# Antibody Fv design against a DUF3168 domain-containing protein

The target was a DUF3168 domain-containing protein from Enterobacteriaceae.

Target sequence: MTEDDLYPLLASLAGGKVYPYVAPLGSDGQPSIAPPWVIFSIITNVAADVLCGQAESVVSVQVDVYSSAITEARTIRDMALDAVQMLKPESIVKTPGYETDLRYHRATLEFQLTV

Starting Fv, numbered sequentially along its heavy (H:) and light (L:) chains: VH: QVQLLESGAVLARPGTSVKISCKASGFSLADHFMHWVKQRPGQGLEWIGGNIAAFDKRMYDPKFQGRVTITADTSTSTVFMELSSLRSEDTAVYYCARTDLIGLSYWGQGTLVTVSS VL: DIQMTQSPSSLSASVGDRVTITCKASQDIYKQLSWYQQKPEKAPKSLIYYKGINSDGVPSRFSGSGSGTDYTLTISSLQPEDFATYYCLQSNPYSNTFGGGTKVEIK

Structure prediction before any mutation:
Amino acid sequence: MTEDDLYPLLASLAGGKVYPYVAPLGSDGQPSIAPPWVIFSIITNVAADVLCGQAESVVSVQVDVYSSAITEARTIRDMALDAVQMLKPESIVKTPGYETDLRYHRATLEFQLTV
Amino acid sequence: QVQLLESGAVLARPGTSVKISCKASGFSLADHFMHWVKQRPGQGLEWIGGNIAAFDKRMYDPKFQGRVTITADTSTSTVFMELSSLRSEDTAVYYCARTDLIGLSYWGQGTLVTVSS
Amino acid sequence: DIQMTQSPSSLSASVGDRVTITCKASQDIYKQLSWYQQKPEKAPKSLIYYKGINSDGVPSRFSGSGSGTDYTLTISSLQPEDFATYYCLQSNPYSNTFGGGTKVEIK
């Protein structure tokens, strides 16, 4: 699983402001775009079953939604979860946050996929 | 403030190609998924495909795959749709639209393409 | 491909009536459904997205609901300006499919 497998499912969120790993940054090191925006990250985890010679890969995905309004951030996060349902996500975790320096709410979605 | 302005009406012969444009203003074209929608006279809406220039991604409905090409020129803030091997059933109004969240929130005025023998 | 069945294809109603339009998908679309209004000779206008969120400037008499395969647009008190054709659109997964449309005529 790569960014190319996930991005098309998320691409219409936040008016298309969907980025892997990091938002566009300005010269001050802060995001150069207006909220809302979405960040997604993919981490490959491998669980090996050496007793039977099989390997099962678990991929962890994190989706972060940034918005000036907490309800908008939560709505876009829930839309992200619905958008990825065809991948049959497991171990779903929803976490709120707030970026004090940016004065933006963050709504985080984490889930796992078995490859 | 957000505006999509399409190119003018086209009269075409069967078997030829047409390329229509959609000029965007009030937003950065590169960062938004852009769509094309067909409507034959007196008929419903039909999705053709779309693109997002920042990631060089294009998607097409299978019915149009192989006959349609969607491109963008971010320096002129313009998206293009080229439809080849024109048939009489391609006579329609063609809309460009921009997504917001999951919906198509902003629409061009439409471009009438007439295919006549 | 996901098929969208929209019903009714047309209806007539009086000002003040409650109007209900339905869309049924051939498979689960996970609430990724939007509604559009189109008046003659005009581009469509977004009404509702993500099954039930009103677009900017859309009156509260328009509401959307549903889940799974079954979705509904409701106009709680029909107004003269609501004469139009209405379309649903599903956006899951990479392709999009419009319903066939519902023409609403005011008596």
């Amino acid at each position: 699983m790569t960014e190319d497998d996930l991005y098309p499912l998320l691409a219409s969120l936040a008016g298309g402001k969907v980025y892997p790993y990091v938002a566009p940054l300005g010269s001050d090191g802060q995001p150069s775009i207006a909220p809302p925006w979405v960040i997604f990250s993919i981490i490959t985890n491998v669980a090996a079953d050496v007793l039977c010679g099989q390997a099962e890969s678990v991929v962890s995905v994190q989706v972060d939604v940034y918005s000036s309004a907490i309800t908008e951030a939560r709505t876009i996060r829930d839309m992200a979860l619905d958008a990825v349902q065809m991948l049959k996500p497991e171990s779903i975790v929803k976490t709120p946050g707030y970026e004090t320096d940016l004065r933006y709410h963050r709504a985080t979605l984490e889930f796992q996929l078995t490859v | 403030q957000v505006q999509l302005l399409e190119s003018g009406a086209v009269l075409a012969r069967p078997g030829t190609s047409v390329k229509i444009s959609c000029k965007a203003s009030g937003f950065s074209l590169a960062d938004h998924f852009m769509h094309w929608v067909k409507q034959r006279p007196g008929q419903g809406l039909e999705w053709i495909g779309g693109n997002i220039a920042a990631f060089d991604k294009r998607m097409y409905d299978p019915k149009f795959q192989g006959r349609v090409t969607i491109t963008a020129d971010t320096s002129t803030s313009t998206v293009f749709m080229e439809l080849s091997s024109l048939r009489s059933e391609d006579t329609a109004v063609y809309y460009c639209a921009r997504t917001d969240l999951i919906g198509l929130s902003y629409w061009g005025q439409g471009t009438l393409v007439t295919v006549s023998s | 491909d996901i098929q969208m069945t929209q019903s009714p294809s047309s209806l007539s109603a009086s000002v003040g009536d409650r109007v209900t339009i339905t869309c049924k998908a051939s498979q689960d679309i996970y609430k990724q459904l939007s509604w559009y209004q189109q008046k003659p000779e005009k581009a469509p206008k977004s009404l509702i997205y993500y099954k039930g969120i009103n677009s900017d400037g859309v009156p509260s008499r328009f509401s959307g609901s549903g889940s799974g395969t079954d979705y509904t647009l409701t106009i709680s008190s029909l107004q003269p300006e609501d004469f139009a054709t209405y379309y649903c659109l599903q956006s899951n997964p990479y392709s999009n499919t419009f319903g066939g449309g519902t023409k609403v005529e005011i008596k």

Every structure and binding effect described here was predicted by computation rather than measured.

## 1. L:Y30N

L:Tyr30, in CDR-L1, lay against Asp82 and Gln85 on a target helix. With Asn there, the candidate was a poorer predicted binder and was dropped. It could not be placed reliably on the target, but Asn may have been too short to reach the helix.

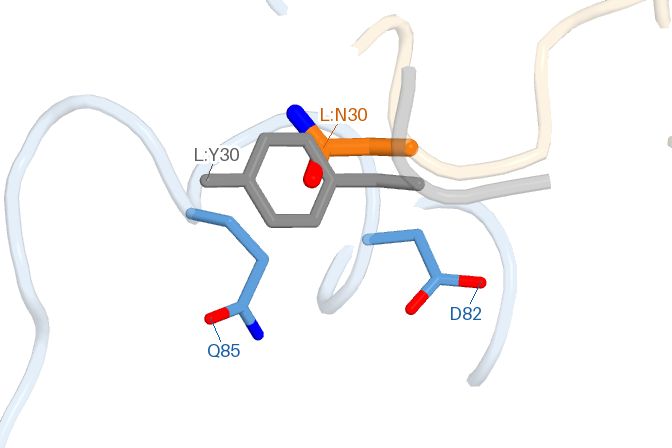
L:Y30N beside target Asp82 and Gln85, with the old side chain gray, the new one orange and target residues blue. Dashes in these pictures mark polar contacts in a single prediction; the description keeps to bonds found in a majority of the models.

## 2. H:L101A/L:Y94R

H:Leu101 in CDR-H3 touched target Ile76, while L:Tyr94 in CDR-L3 met target Pro8 and hydrogen-bonded to the Asp5 backbone. The pair was computed to be unfavorable and was discarded. No dependable pose emerged, and lost hydrophobic contact at either site could have been responsible.

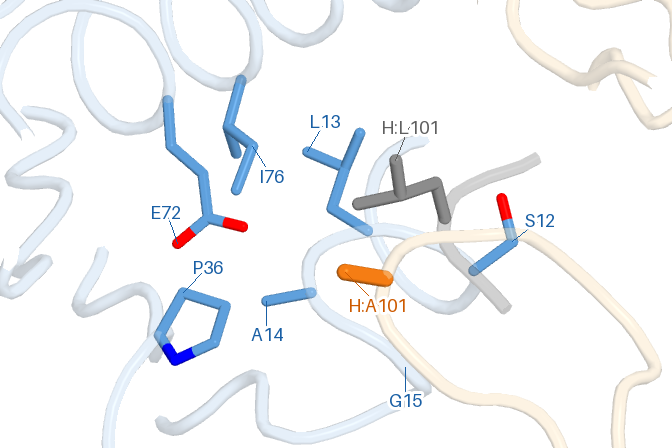
H:L101A among target residues including Pro36, Glu72 and Ile76.

## 3. H:D31N

H:Asp31 in CDR-H1 only grazed target Gly15, Gly16, Lys17 and Tyr19. The candidate was predicted to bind worse, so Asp stayed. The new geometry was uncertain, but since Asn has nearly the same shape, the negative charge near target Lys17 may have mattered.

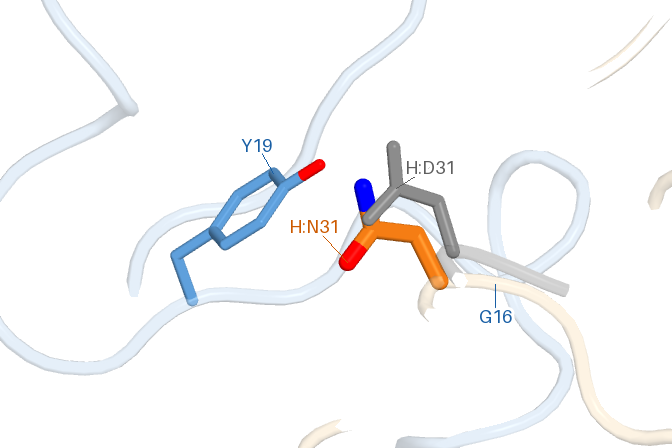
H:D31N laid onto the earlier design's pose, near target Gly16 and Tyr19.

## 4. H:D31I

The same lightly contacting H:Asp31 was changed to hydrophobic Ile. This mutation was computed to be unfavorable and was not kept. Although its binding mode was unresolved, the result again fitted a preference for an acidic residue here.

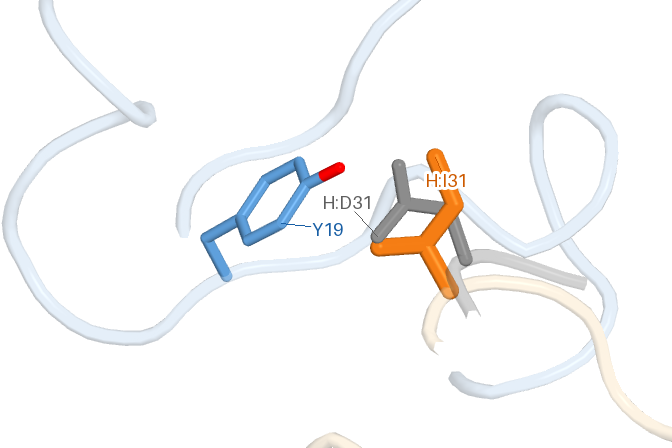
H:D31I next to target Tyr19.

## 5. H:D100S/H:L101V

In CDR-H3, H:Asp100 brushed target Gly15 and H:Leu101 rested on target Ile76. The candidate was a poorer predicted binder, leaving the starting Fv as the working design. No trustworthy pose was available. Val may have fallen short of Ile76, but its effect could not be separated from that of Ser.

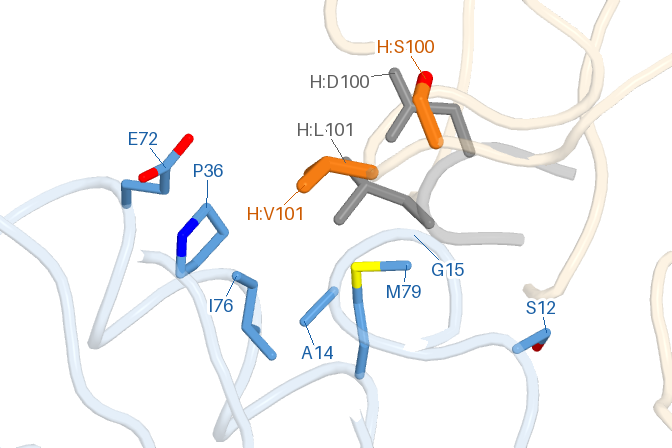
H:D100S/H:L101V with target residues including Gly15, Ile76 and Met79.

## 6. H:F55M

H:Phe55 in CDR-H2 contacted target Tyr7, Val18, Tyr19 and Pro20. The Met candidate was predicted to bind better and became the working design.

Met kept all those partners except Val18. Elsewhere, hydrogen bonds appeared from H:Asp31 to target Tyr19, between the backbones of H:Phe33 and target Gly15, and from L:Tyr50 to the target Met79 backbone. A flexible hydrophobic side chain probably let the neighboring loops settle more closely than the rigid ring had.

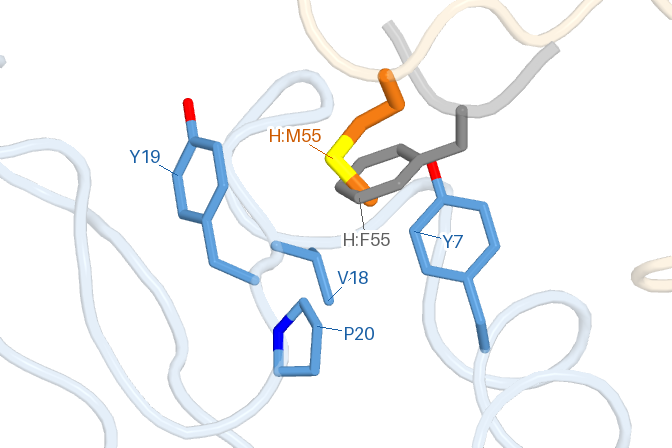
H:F55M with target Tyr7, Val18, Tyr19 and Pro20.

## 7. L:Q32F

In the working design, L:Gln32 of CDR-L1 made only marginal contact with target Met79, Asp82 and Ala83. Phe gave a far better predicted binder and was carried forward.

The ring packed against all of these helix residues. L:Lys31 gained a salt bridge to target Asp82, and H:Phe33 reached target Ser12 and Gly16, although H:His32 lost target Lys17 and L:Tyr50 lost its bond to the Met79 backbone. The nonpolar surface of Met79 and Ala83 likely suited an aromatic ring better than a polar amide.

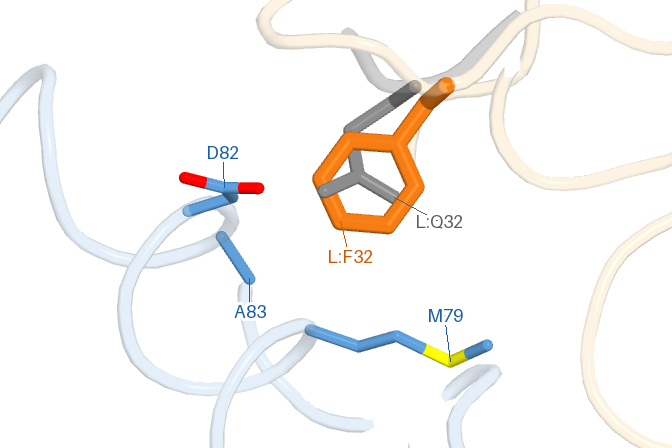
L:Q32F with target Met79, Asp82 and Ala83.

## 8. H:D100F/L:F32L

H:Asp100 now shared a backbone hydrogen bond with target Gly15, and L:Phe32 covered target Met79, Asp82 and Ala83. Changing both was computed to be unfavorable, and neither mutation was retained.

H:Phe100 preserved the backbone bond, but L:Leu32 reached only Ala83. The L:Lys31 salt bridge and the contact of H:Phe33 with target Ser12 disappeared, while L:Tyr50 picked up target Thr75. Reduced coverage of the helix was a plausible cause, though H:D100F may have contributed.

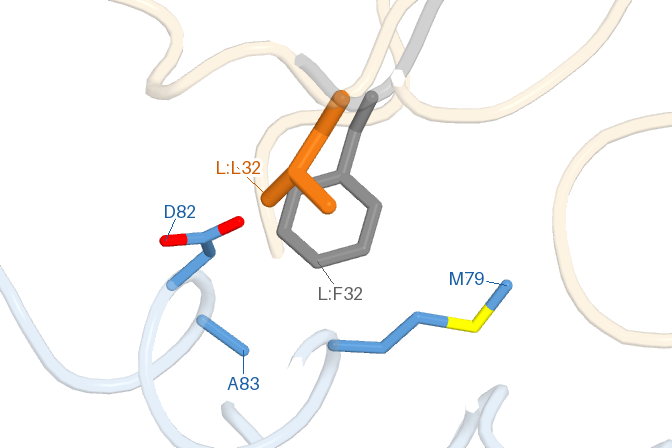
L:F32L with target Met79, Asp82 and Ala83.

## 9. H:I52S/L:Y50Q

H:Ile52 in CDR-H2 sat against target Gly16. L:Tyr50 in CDR-L2 lay on target Met79 and Asp82, hydrogen-bonding to Asp82 and the Asp78 backbone. Predicted to bind far worse, the candidate was set aside. It had no reliable pose, but the smaller polar side chains presumably gave up packing at one or both sites.

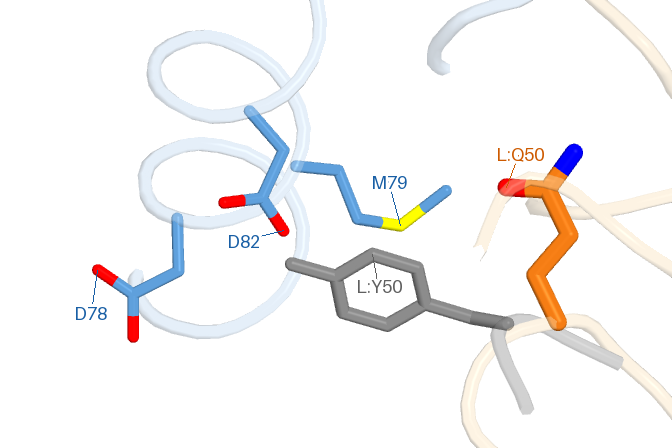
L:Y50Q with target Asp78, Met79 and Asp82.

## 10. H:H32Y/H:I102V

H:His32 in CDR-H1 touched target Gly15, and H:Ile102 in CDR-H3 touched target Ser12 and Met79. Together the mutations were computed to be favorable, and both entered the working design.

H:Tyr32 kept Gly15 and added packing and a hydrogen bond with target Lys17, while H:Val102 kept only Met79. L:Phe32 gained target Leu13, and H:Asp31 lost its bond to target Tyr19. Either Tyr's longer reach or an easier fit for the smaller Val could have explained the gain.

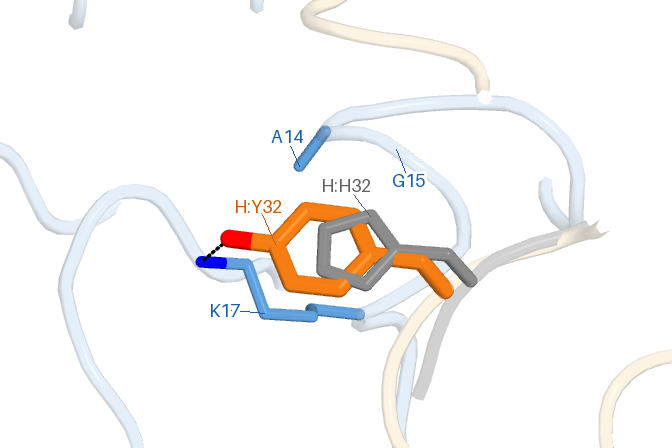
H:H32Y with target Ala14, Gly15 and Lys17.

## 11. H:K57Y/H:L101I

H:Lys57 in CDR-H2 leaned on target Tyr7. H:Leu101 contacted target Ile76 and made backbone hydrogen bonds with Ala14 and Gly15. This candidate was a better predicted binder and became the working design.

H:Tyr57 spread across target Tyr7, Pro8 and Ala11. H:Ile101 kept Leu's interactions and added target Pro36, Glu72 and Met79. Other contacts shifted both ways, with H:Ile52 gaining target Ala11 and L:Phe32 losing target Leu13, for example. Both new side chains seemed to cover more nonpolar surface, but neither was tested alone.

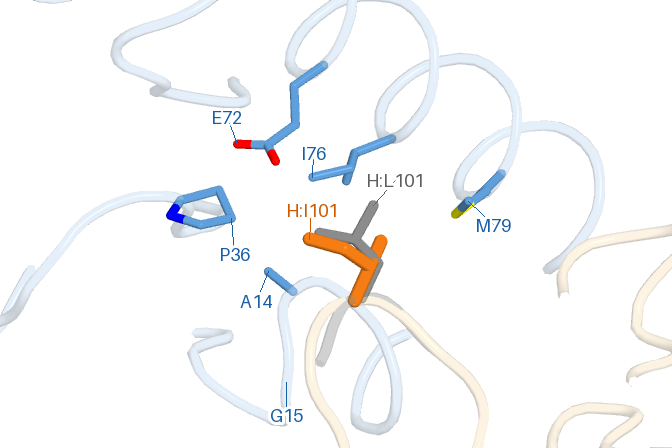
H:L101I with target Ala14, Gly15, Pro36, Glu72, Ile76 and Met79.

## 12. L:Y50L

L:Tyr50 packed against target Met79 and Asp82 and hydrogen-bonded to the latter. With Leu, the candidate was predicted to bind worse, so Tyr remained.

Leu scarcely reached Met79. Target Asp82 also lost its contacts with L:Tyr30 and L:Lys31, and H:Val102 lost target Leu13. Hydrophobicity alone appeared insufficient: Tyr's ring and hydroxyl probably supported the network around Asp82.

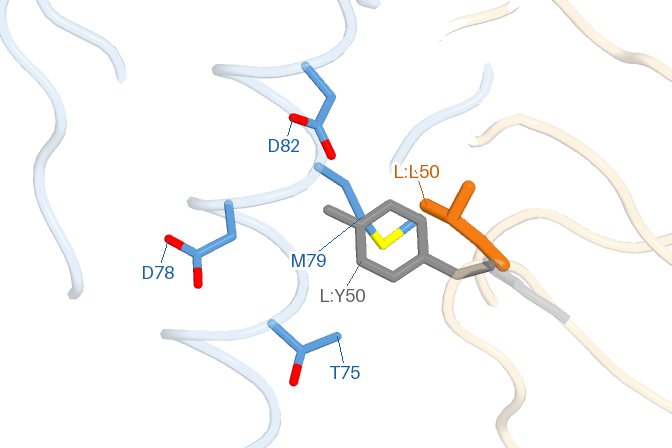
L:Y50L with target Thr75, Asp78, Met79 and Asp82.

## 13. L:Y30R

L:Tyr30 still rested on target Asp82 and Gln85. Arg was computed to be roughly neutral and was not adopted. It replaced that packing with hydrogen bonds to the backbone of target Asp82 and Ala83. Taken with the Asn result, this suggested that reach mattered more than aromaticity here.

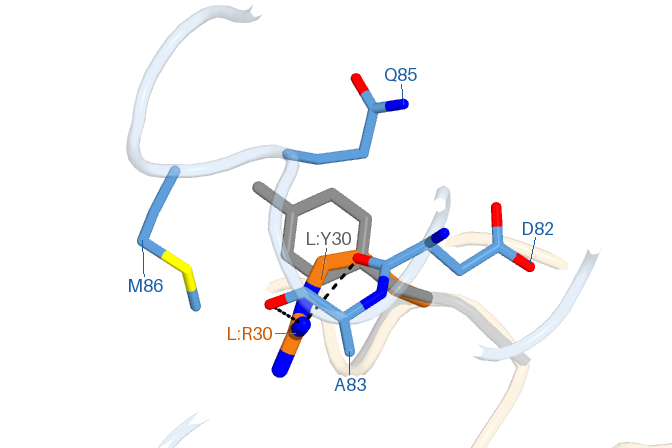
L:Y30R with target Asp82, Ala83, Gln85 and Met86.

## 14. H:Y32H

H:Tyr32, which touched target Gly15 and Lys17 and hydrogen-bonded to the latter, was reverted to His. The candidate was predicted to bind about equally well, and the working design kept Tyr. His held both packing contacts without the hydrogen bond. That bond therefore seemed dispensable, hinting that H:I102V had mattered in candidate 10, although the background had since changed.

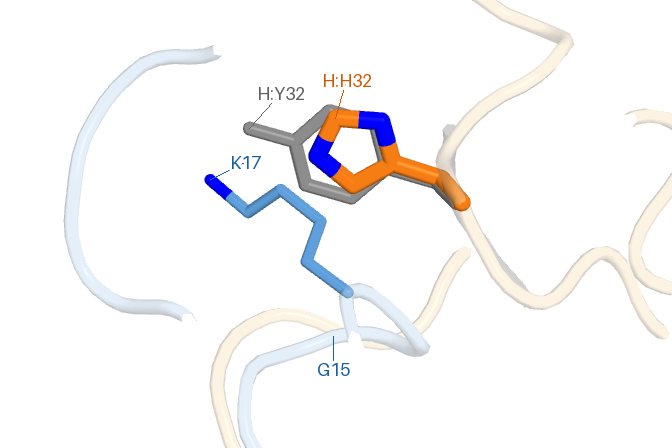
H:Y32H with target Gly15 and Lys17.

## 15. H:T99H/H:D100S

In CDR-H3, H:Thr99 lay against target Gly15, and H:Asp100 bonded to it backbone to backbone. The result was a comparable predicted binder, and the working design stood.

H:His99 contacted target Ser12 and Gly15 and hydrogen-bonded to the Ser12 backbone, while H:Ser100 only skimmed Gly15. H:Ile101 lost its backbone bonds and target Met79, and L:Tyr50 gained target Asp78. The gains and losses may have canceled out.

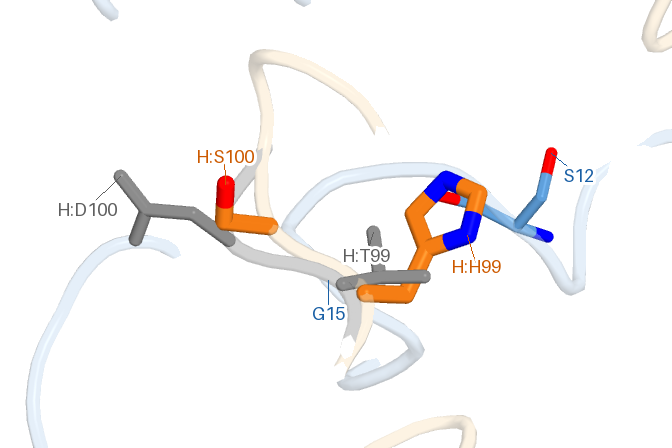
H:T99H/H:D100S with target Ser12 and Gly15.

## Final design and target preferences

The best design was candidate 11, carrying H:H32Y/H:F55M/H:K57Y/H:L101I/H:I102V/L:Q32F. It was a far better predicted binder than the starting Fv, with a confidently modelled interface.

Final sequence: VH: QVQLLESGAVLARPGTSVKISCKASGFSLADYFMHWVKQRPGQGLEWIGGNIAAMDYRMYDPKFQGRVTITADTSTSTVFMELSSLRSEDTAVYYCARTDIVGLSYWGQGTLVTVSS VL: DIQMTQSPSSLSASVGDRVTITCKASQDIYKFLSWYQQKPEKAPKSLIYYKGINSDGVPSRFSGSGSGTDYTLTISSLQPEDFATYYCLQSNPYSNTFGGGTKVEIK

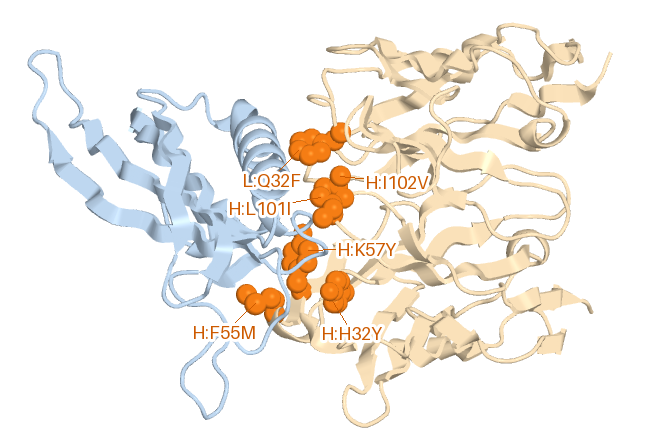
The final complex, with the target pale blue, the binder pale orange and side chains that differ from the start as orange spheres.

On the target helix around Met79, Asp82 and Ala83, the predictions favored aromatic residues: L:Phe32, the clearest single gain, and L:Tyr50, which also hydrogen-bonded to Asp82. Beside them, L:Lys31 supplied a salt bridge, and L:30 accepted a long side chain, Tyr or Arg.

Along the target loop from Ser12 to Lys17, the heavy chain made backbone hydrogen bonds, and the predictions favored keeping H:Asp31, with either Tyr or His at H:32. Flexible H:Met55 was preferred over Phe against target Tyr7 and Tyr19. H:Tyr57, H:Ile101 and H:Val102 provided nonpolar packing, though each was introduced only as part of a pair.

The predictions argued against Asn at L:30, Leu at L:50 and removing the charge at H:31. With less certainty, since the mutations were paired, they also disfavored smaller side chains at H:52, H:101 and L:32.